Q: What surface does this nanobody cover on its target, bacterial small ribosomal subunit protein uS8?

A: It covers a patch of loops and strands, bordered by helices, that mixes hydrophobic and charged side chains. Every structure and outcome here is computed, not measured.

Q: The target sequence is: MTDPIADMLTRMRNAIKAGHDRVEFPASKAKAGLCKVLKDEGYIRSFKIIAKSKNDIKIKVLFKEDAIVGLERVSKPGLRRYSGYSDIPRVISGLGTAIVSTSKGIISDREAKKLKVGGEILCNVW

The starting nanobody is: EVQLVESGGGLVQPGGSLRLSCAASGFTFKSGGIIGWVRRAPGKGEELVARIFLGSGETSYADSVKGRFTISADISKNTAYLQMNSLRVEDTAVYYCAKDGNVKRFDSKPEVYWGQGTLVTVSS

Co-folded model of the target and the binder:
């Protein structure tokens, strides 16, 4: 079973563990949405879409030193995890962030509570 | 041993200001991570009020306090602050300083260190 989001998170973890300041992975709408939340929440410096060729489109992420301590895949293709907006589990008592796929897009748990929308909990970051 | 000691709480009228302090020991702010303020009001759940990334200095705030509260950190004093302006009755809560645990990246379950809390009462 293929999980492109888990692949993205694994590439990010490996790059951070290796002391790299950046990472690339194949682009998708879902991955770009995750990157936007990571940037808006302060976990990465930036990201951009790079067309290496017509058929080779990547996302490049620039890390912030010591910003990301943990990355955890929550919902998986073999076991999806959903929550209402008031029931989204907190990540380290709110110091961290849950990233949620909702009818209003891929947003943080804080934004999901503000907009009163629930959804699929994609991953936790802290 | 990691310790977080809050101070600066008290009784204040609506529209007033308070400055909370969180003095840390057992680790240094130079080592990075996140420190934040979490509040708990009677009969209500926890709310993350503000957090600061100690490495970059970037901050984020709950929508309920944006524009009124400012989190900051003094690395040399190993102390974080929460400046609370334009206080409202609904800001009444116990305010806790919280720090993410000083664990190996990706190798451990996340931990949070908590202070004892300081009470802020906003009342006429």
């Amino acid at each position: 079973m293929t999980d492109p989001i888990a692949d993205m998170l694994t590439r990010m973890r490996n790059a951070i563990k290796a002391g790299h300041d950046r990472v690339e992975f194949p682009a998708s709408k879902a991955k770009a949405g995750l990157c936007k939340v990571l940037k808006d929440e302060g976990y990465i410096r930036s990201f951009k879409i790079i067309a290496k060729s017509k058929n080779d489109i990547k996302i490049k992420v620039l890390f912030k030193e010591d910003a990301i301590v943990g990355l955890e895949r929550v919902s998986k293709p073999g076991l999806r995890r959903y929550s209402g907006y008031s029931d989204i589990p907190r990540v380290i008592s709110g110091l961290g962030t849950a990233i949620v796929s909702t009818s209003k897009g891929i947003i943080s748990d804080r934004e999901a509570k503000k907009l009163k929308v629930g959804g699929e909990i994609l991953c936790n970051v802290w | 041993e990691v310790q977080l000691v809050e101070s600066g709480g008290g009784l204040v009228q609506p529209g007033g200001s308070l400055r909370l302090s969180c003095a840390a020991s057992g680790f240094t702010f130079k080592s990075g991570g996140i420190i934040g303020w979490v509040r708990r009001a009677p009969g209500k759940g926890e709310e993350l009020v503000a957090r600061i990334f100690l490495g970059s200095g970037e901050t984020s705030y709950a929508d309920s306090v944006k524009g009124r509260f400012t989190i900051s950190a003094d690395i040399s004093k190993n102390t974080a602050y929460l400046q609370m302006n334009s206080l409202r009755v609904e800001d009444t809560a116990v305010y806790y300083c919280a720090k993410d645990g000083n664990v190996k990246r990706f190798d451990s379950k996340p931990e949070v260190y908590w202070g004892q809390g300081t009470l802020v009462t906003v009342s006429s």

Numbering is sequential along each chain, with no antibody scheme, and each round edits the best design so far, the template. What comes of A98S, at the base of CDR3?

A: It scores below the template. Alanine and serine both only graze target Leu95, and binder Phe53 loses its contact with target Gly42. A hydroxyl may be unwelcome in this nonpolar spot.

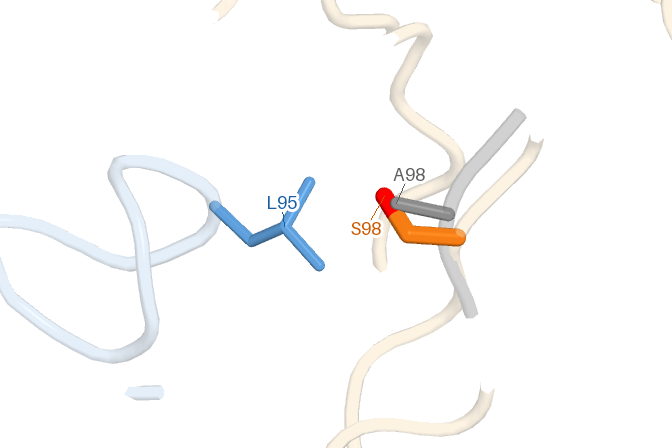
A98S beside target Leu95, with the old side chain gray, the new one orange and the target blue. Throughout, dashed lines are the polar contacts of just the one model drawn; the discussion ignores those that don't recur across predictions.

Q: What about R51Y in CDR2, together with A98M?

A: The pair scores far below the template. Binder Arg51 forms a salt bridge with target Glu41 and hydrogen bonds to Tyr43 and the backbones of Glu41 and Leu95. Tyrosine probably cannot replace that network, but the variant has no reliable predicted placement, and neither edit can be blamed alone.

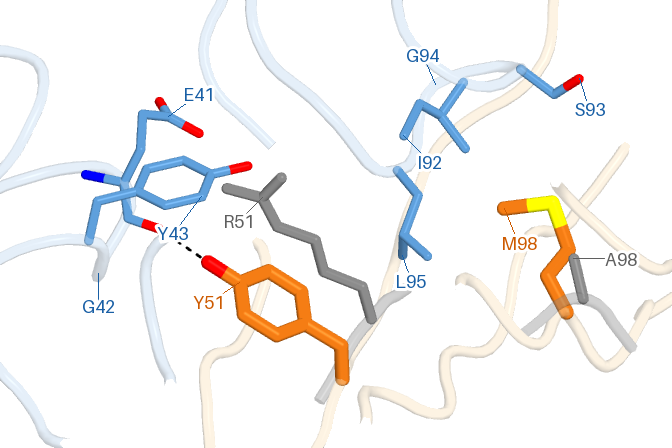
R51Y and A98M, with target Glu41, Tyr43 and Leu95.

Q: And F53Y, also in CDR2?

A: That scores below the template. Binder Phe53 rests against target Gly42 and Tyr43. There may be no room for an added hydroxyl, though the variant's position is too uncertain to tell.

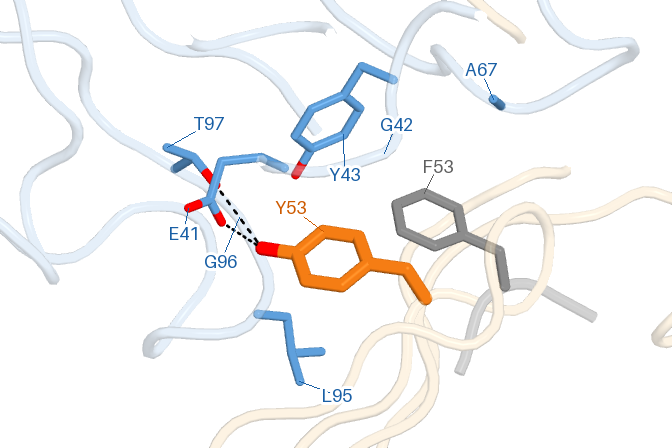
F53Y near target Gly42 and Tyr43.

Q: How does R51H fare?

A: It scores far below the template, and the prediction settles on no clear arrangement. Histidine is shorter than arginine and mostly neutral, so it likely cannot bridge target Glu41 and Leu95.

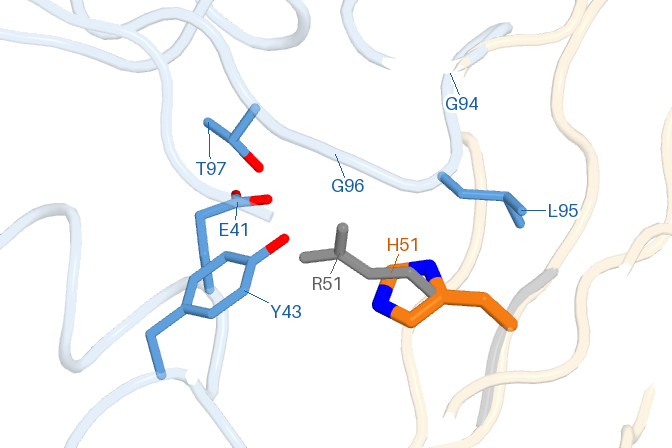
R51H laid onto the earlier design's pose, with target Glu41, Tyr43 and Leu95.

Q: What happens with G101K and S108G in CDR3?

A: Together they score above the template, and both are carried forward. Binder position 101 has no consistent target contact before or after, while Gly108 just brushes target Trp126, which the serine does not. These contacts don't explain the gain or show which edit matters.

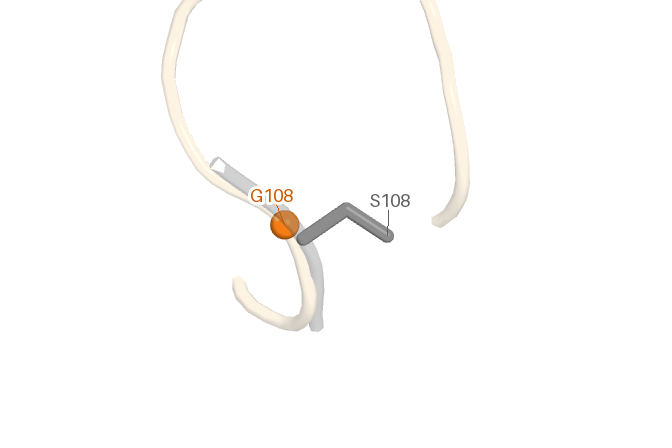
S108G, with no target residue near enough to draw.

Q: Does E58D, in CDR2, change anything?

A: It scores about level with the template, so glutamate stays. Either acid forms a salt bridge with target Lys64, whose flexible side chain probably absorbs the difference in length.

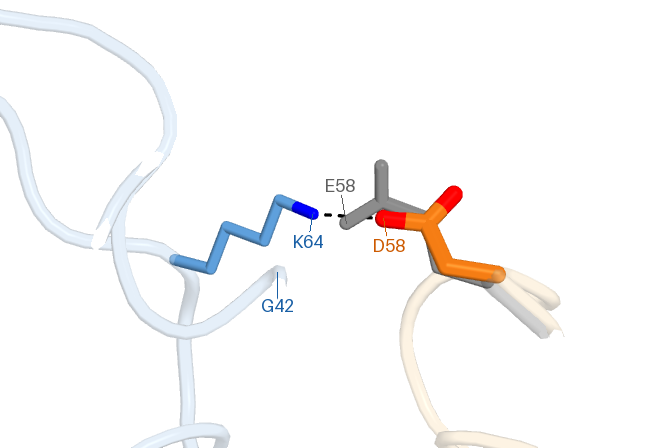
E58D with target Gly42 and Lys64.

Q: What of F106Y with P110A, both in CDR3?

A: The result is roughly a tie, and neither is kept. Binder Phe106 nestles among target Arg13, Ile16, Lys17 and Ile68 through Leu71, with a backbone hydrogen bond to Val69; tyrosine retains only Lys17. Binder Ala110 keeps proline's contact with target Trp126 but loses Ile92. A new backbone hydrogen bond between binder Gly33 and target Asp66 may partly compensate.

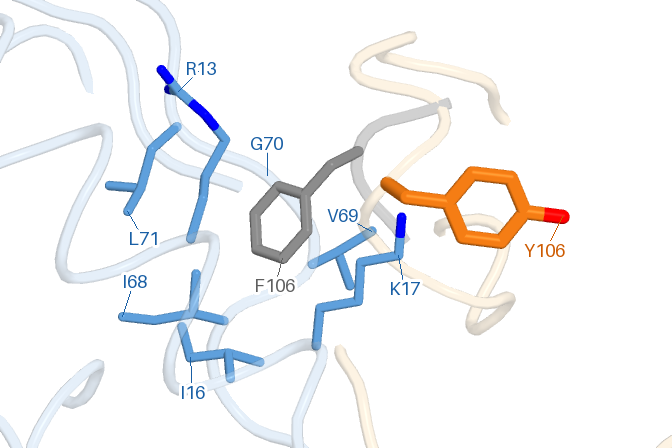
F106Y with target Arg13, Ile16, Lys17 and Val69.

Q: And N102Y, in the same loop?

A: It scores about the same as the template and is set aside. Tyrosine lies against target Val69, which asparagine hardly reaches, and binder Asp63 meets target Lys114. The added contact brings no clear predicted benefit.

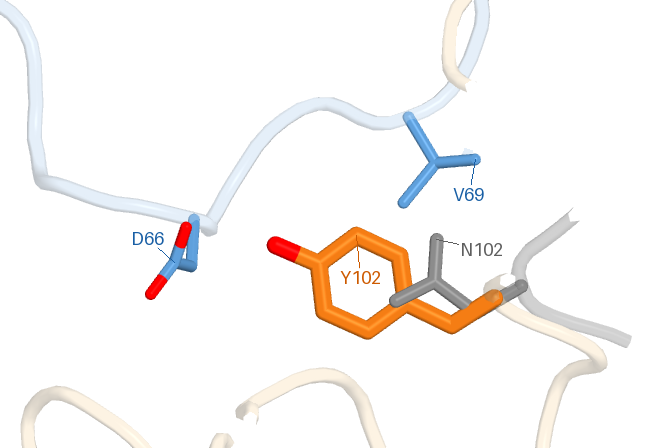
N102Y near target Asp66 and Val69.

Q: Further along CDR3, what does R105P do?

A: It scores level with the template. Binder Arg105 touches target Ile16, forms a salt bridge with Asp66 and hydrogen bonds to the Ile68 backbone. Proline keeps only Ile16, while binder Val112 gains contact with target Leu95. Arginine's polar links may be worth little more than the bonds to water they replace.

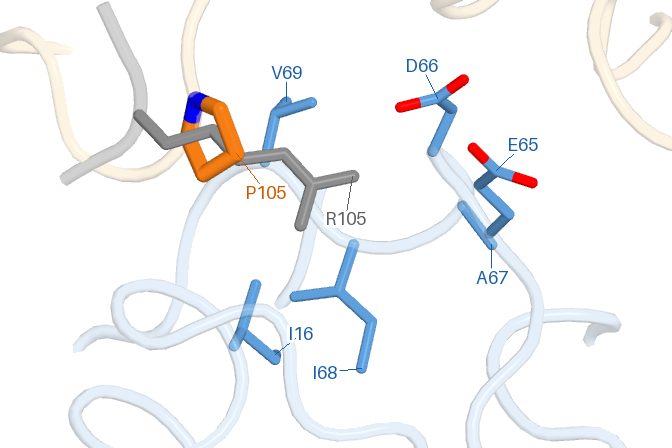
R105P with target Ile16, Asp66 and Ile68.

Q: What about an aromatic ring there, R105Y?

A: This also scores on a par with the template. Tyrosine trades arginine's contacts for packing against target Lys17, suggesting that the positive charge is dispensable.

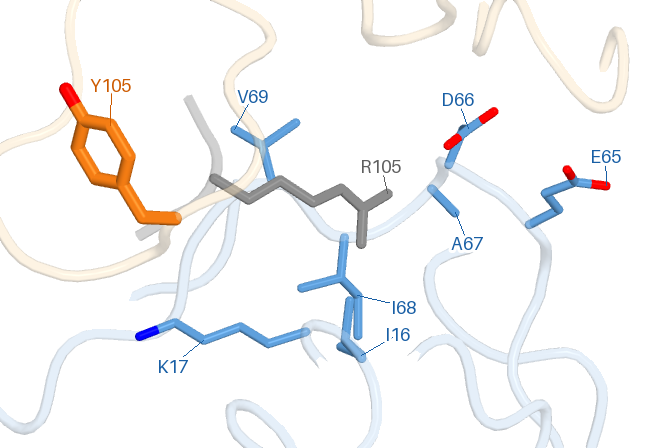
R105Y with target Ile16, Lys17 and Asp66.

Q: And removing the side chain, with R105G?

A: Again there is little change. Glycine makes a backbone hydrogen bond with target Val69. Binder Gly33 and Lys104 engage target Asp66, and binder Phe53 reaches target Ala67, while binder Phe106 loses target Arg13, Lys17 and Gly70. The gains and losses appear to cancel.

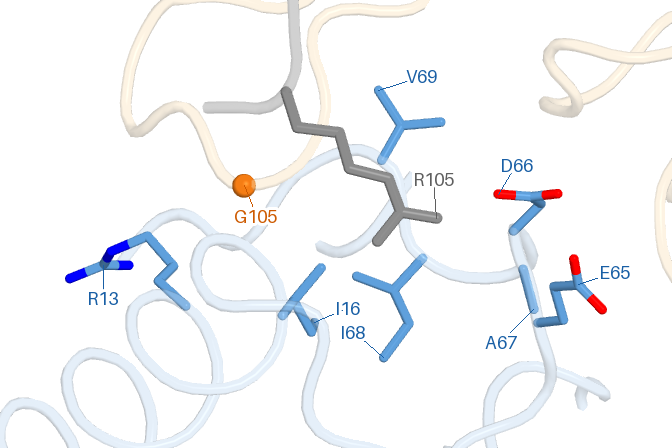
R105G with target Asp66, Ile68 and Val69.

Q: Back in CDR2, how does R51D do?

A: It scores far below the template, with no dependable placement on the target. A short acid replaces the salt bridge partner of target Glu41, so lost hydrogen bonds and charge repulsion are plausible causes.

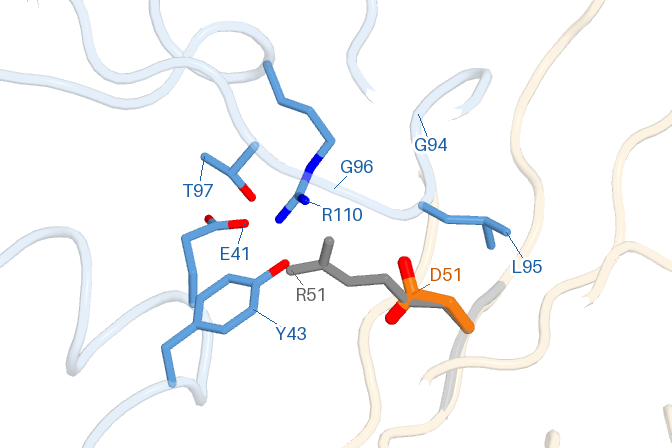
R51D laid onto the earlier design's pose, with target Glu41, Leu95 and Arg110.

Q: What does the round with R105K show?

A: The two designs score about alike, so arginine stays. Lysine keeps the charge but loses the salt bridge to target Asp66 and merely skims Val69. That fits a tolerant position.

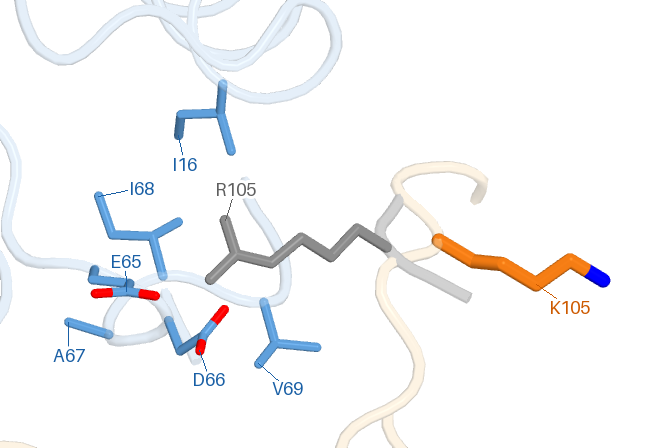
R105K with target Asp66 and Val69.

Q: What about D100V, in CDR3?

A: It scores far above the template and is kept. Binder Asp100 only grazes target Val69, Ile92 and Leu95, whereas valine packs against all three. This hydrophobic patch probably favors a nonpolar group over a charge that must shed water. Binder Gly33 also gains a backbone hydrogen bond with target Asp66, and binder Phe53 and Ser56 meet target Ala67 and Lys64, respectively.

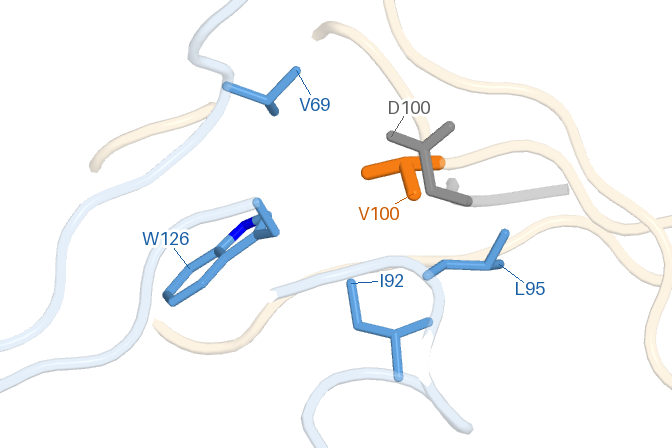
D100V with target Val69, Ile92 and Leu95.

Q: And T28S in CDR1, combined with V100G?

A: That combination scores below the template. Binder position 28 has no stable target contact either way. Glycine loses target Val69 and scarcely reaches Ile92 and Leu95, although binder Ile34 now touches the latter. Losing valine's packing is the likelier cause, but the edits are not separated.

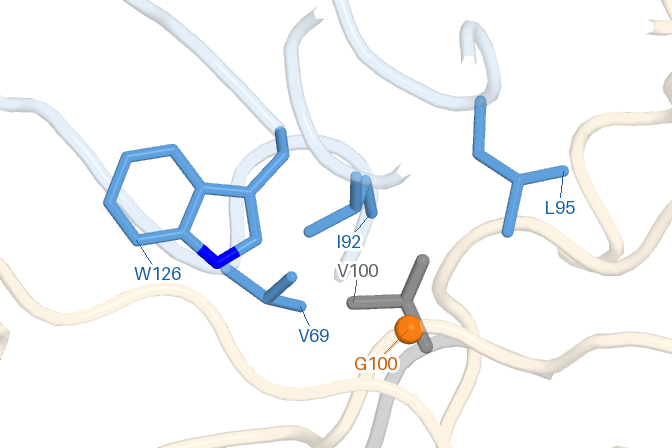
V100G with target Val69, Ile92 and Leu95.

Q: How does N102V, in CDR3, turn out?

A: Scoring above the template, it is carried forward. Valine turns a glancing contact with target Val69 into packing. Binder Ile34 gains target Leu95, and binder Arg105 adds packing and a hydrogen bond to the backbone of target Asp66. Tyrosine also reaches Val69 without a gain, so valine's compact shape may matter, or the difference may lie in the template, which now carries Val100.

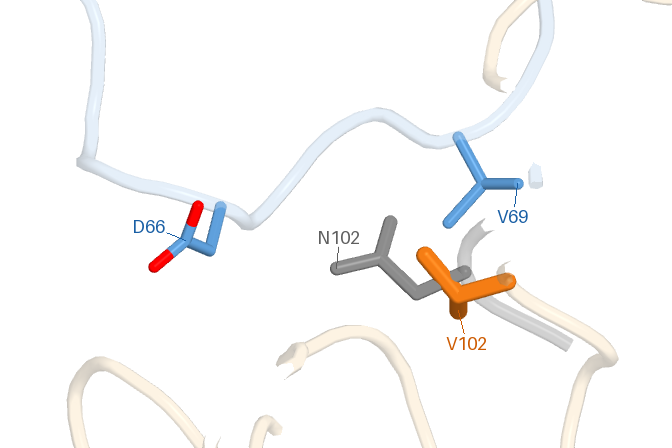
N102V near target Asp66 and Val69.

Q: What does S31T, in CDR1, bring?

A: It scores about even with the template and is not kept. Both side chains only brush target Asp66, so the extra methyl seems to have little to act on.

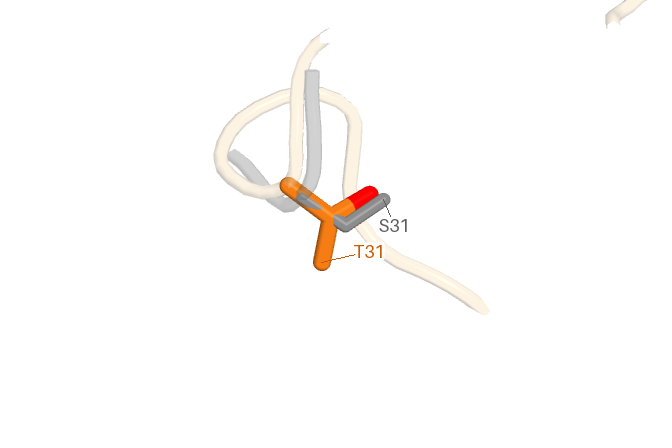
S31T, with no target residue near enough to draw.

Q: Which design is best overall?

A: The one carrying D100V, G101K, N102V and S108G, which scores far above the start and has a confidently predicted interface. Its sequence is: EVQLVESGGGLVQPGGSLRLSCAASGFTFKSGGIIGWVRRAPGKGEELVARIFLGSGETSYADSVKGRFTISADISKNTAYLQMNSLRVEDTAVYYCAKVKVVKRFDGKPEVYWGQGTLVTVSS

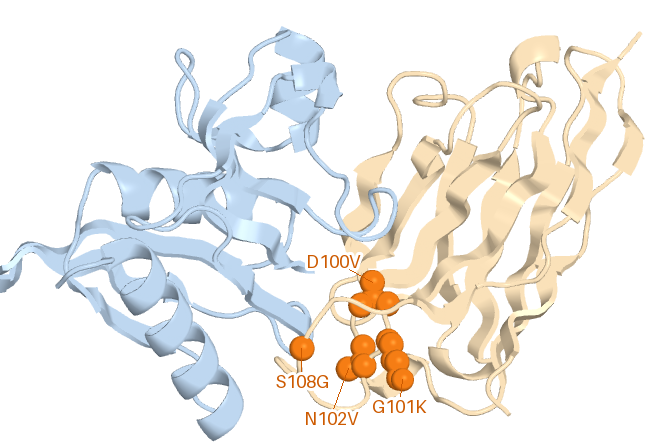
The final complex, target pale blue and binder pale orange, with side chains that differ from the start as orange spheres.

Q: So what does this target want from a binder?

A: The predictions favor compact hydrophobic side chains in CDR3: valine at binder position 100 against target Val69, Ile92 and Leu95, and valine at 102 against target Val69. In CDR2 they favor keeping Arg51, which links target Glu41 and Leu95, and Phe53, against target Gly42 and Tyr43.

They are more permissive elsewhere on the binder. Position 58 accepts either acid, 105 accepts every replacement tried, and Phe106 and Pro110 tolerate a paired edit despite their broad contacts. They disfavor histidine or aspartate at 51, an added hydroxyl at 53 or 98, and aspartate or probably glycine at 100.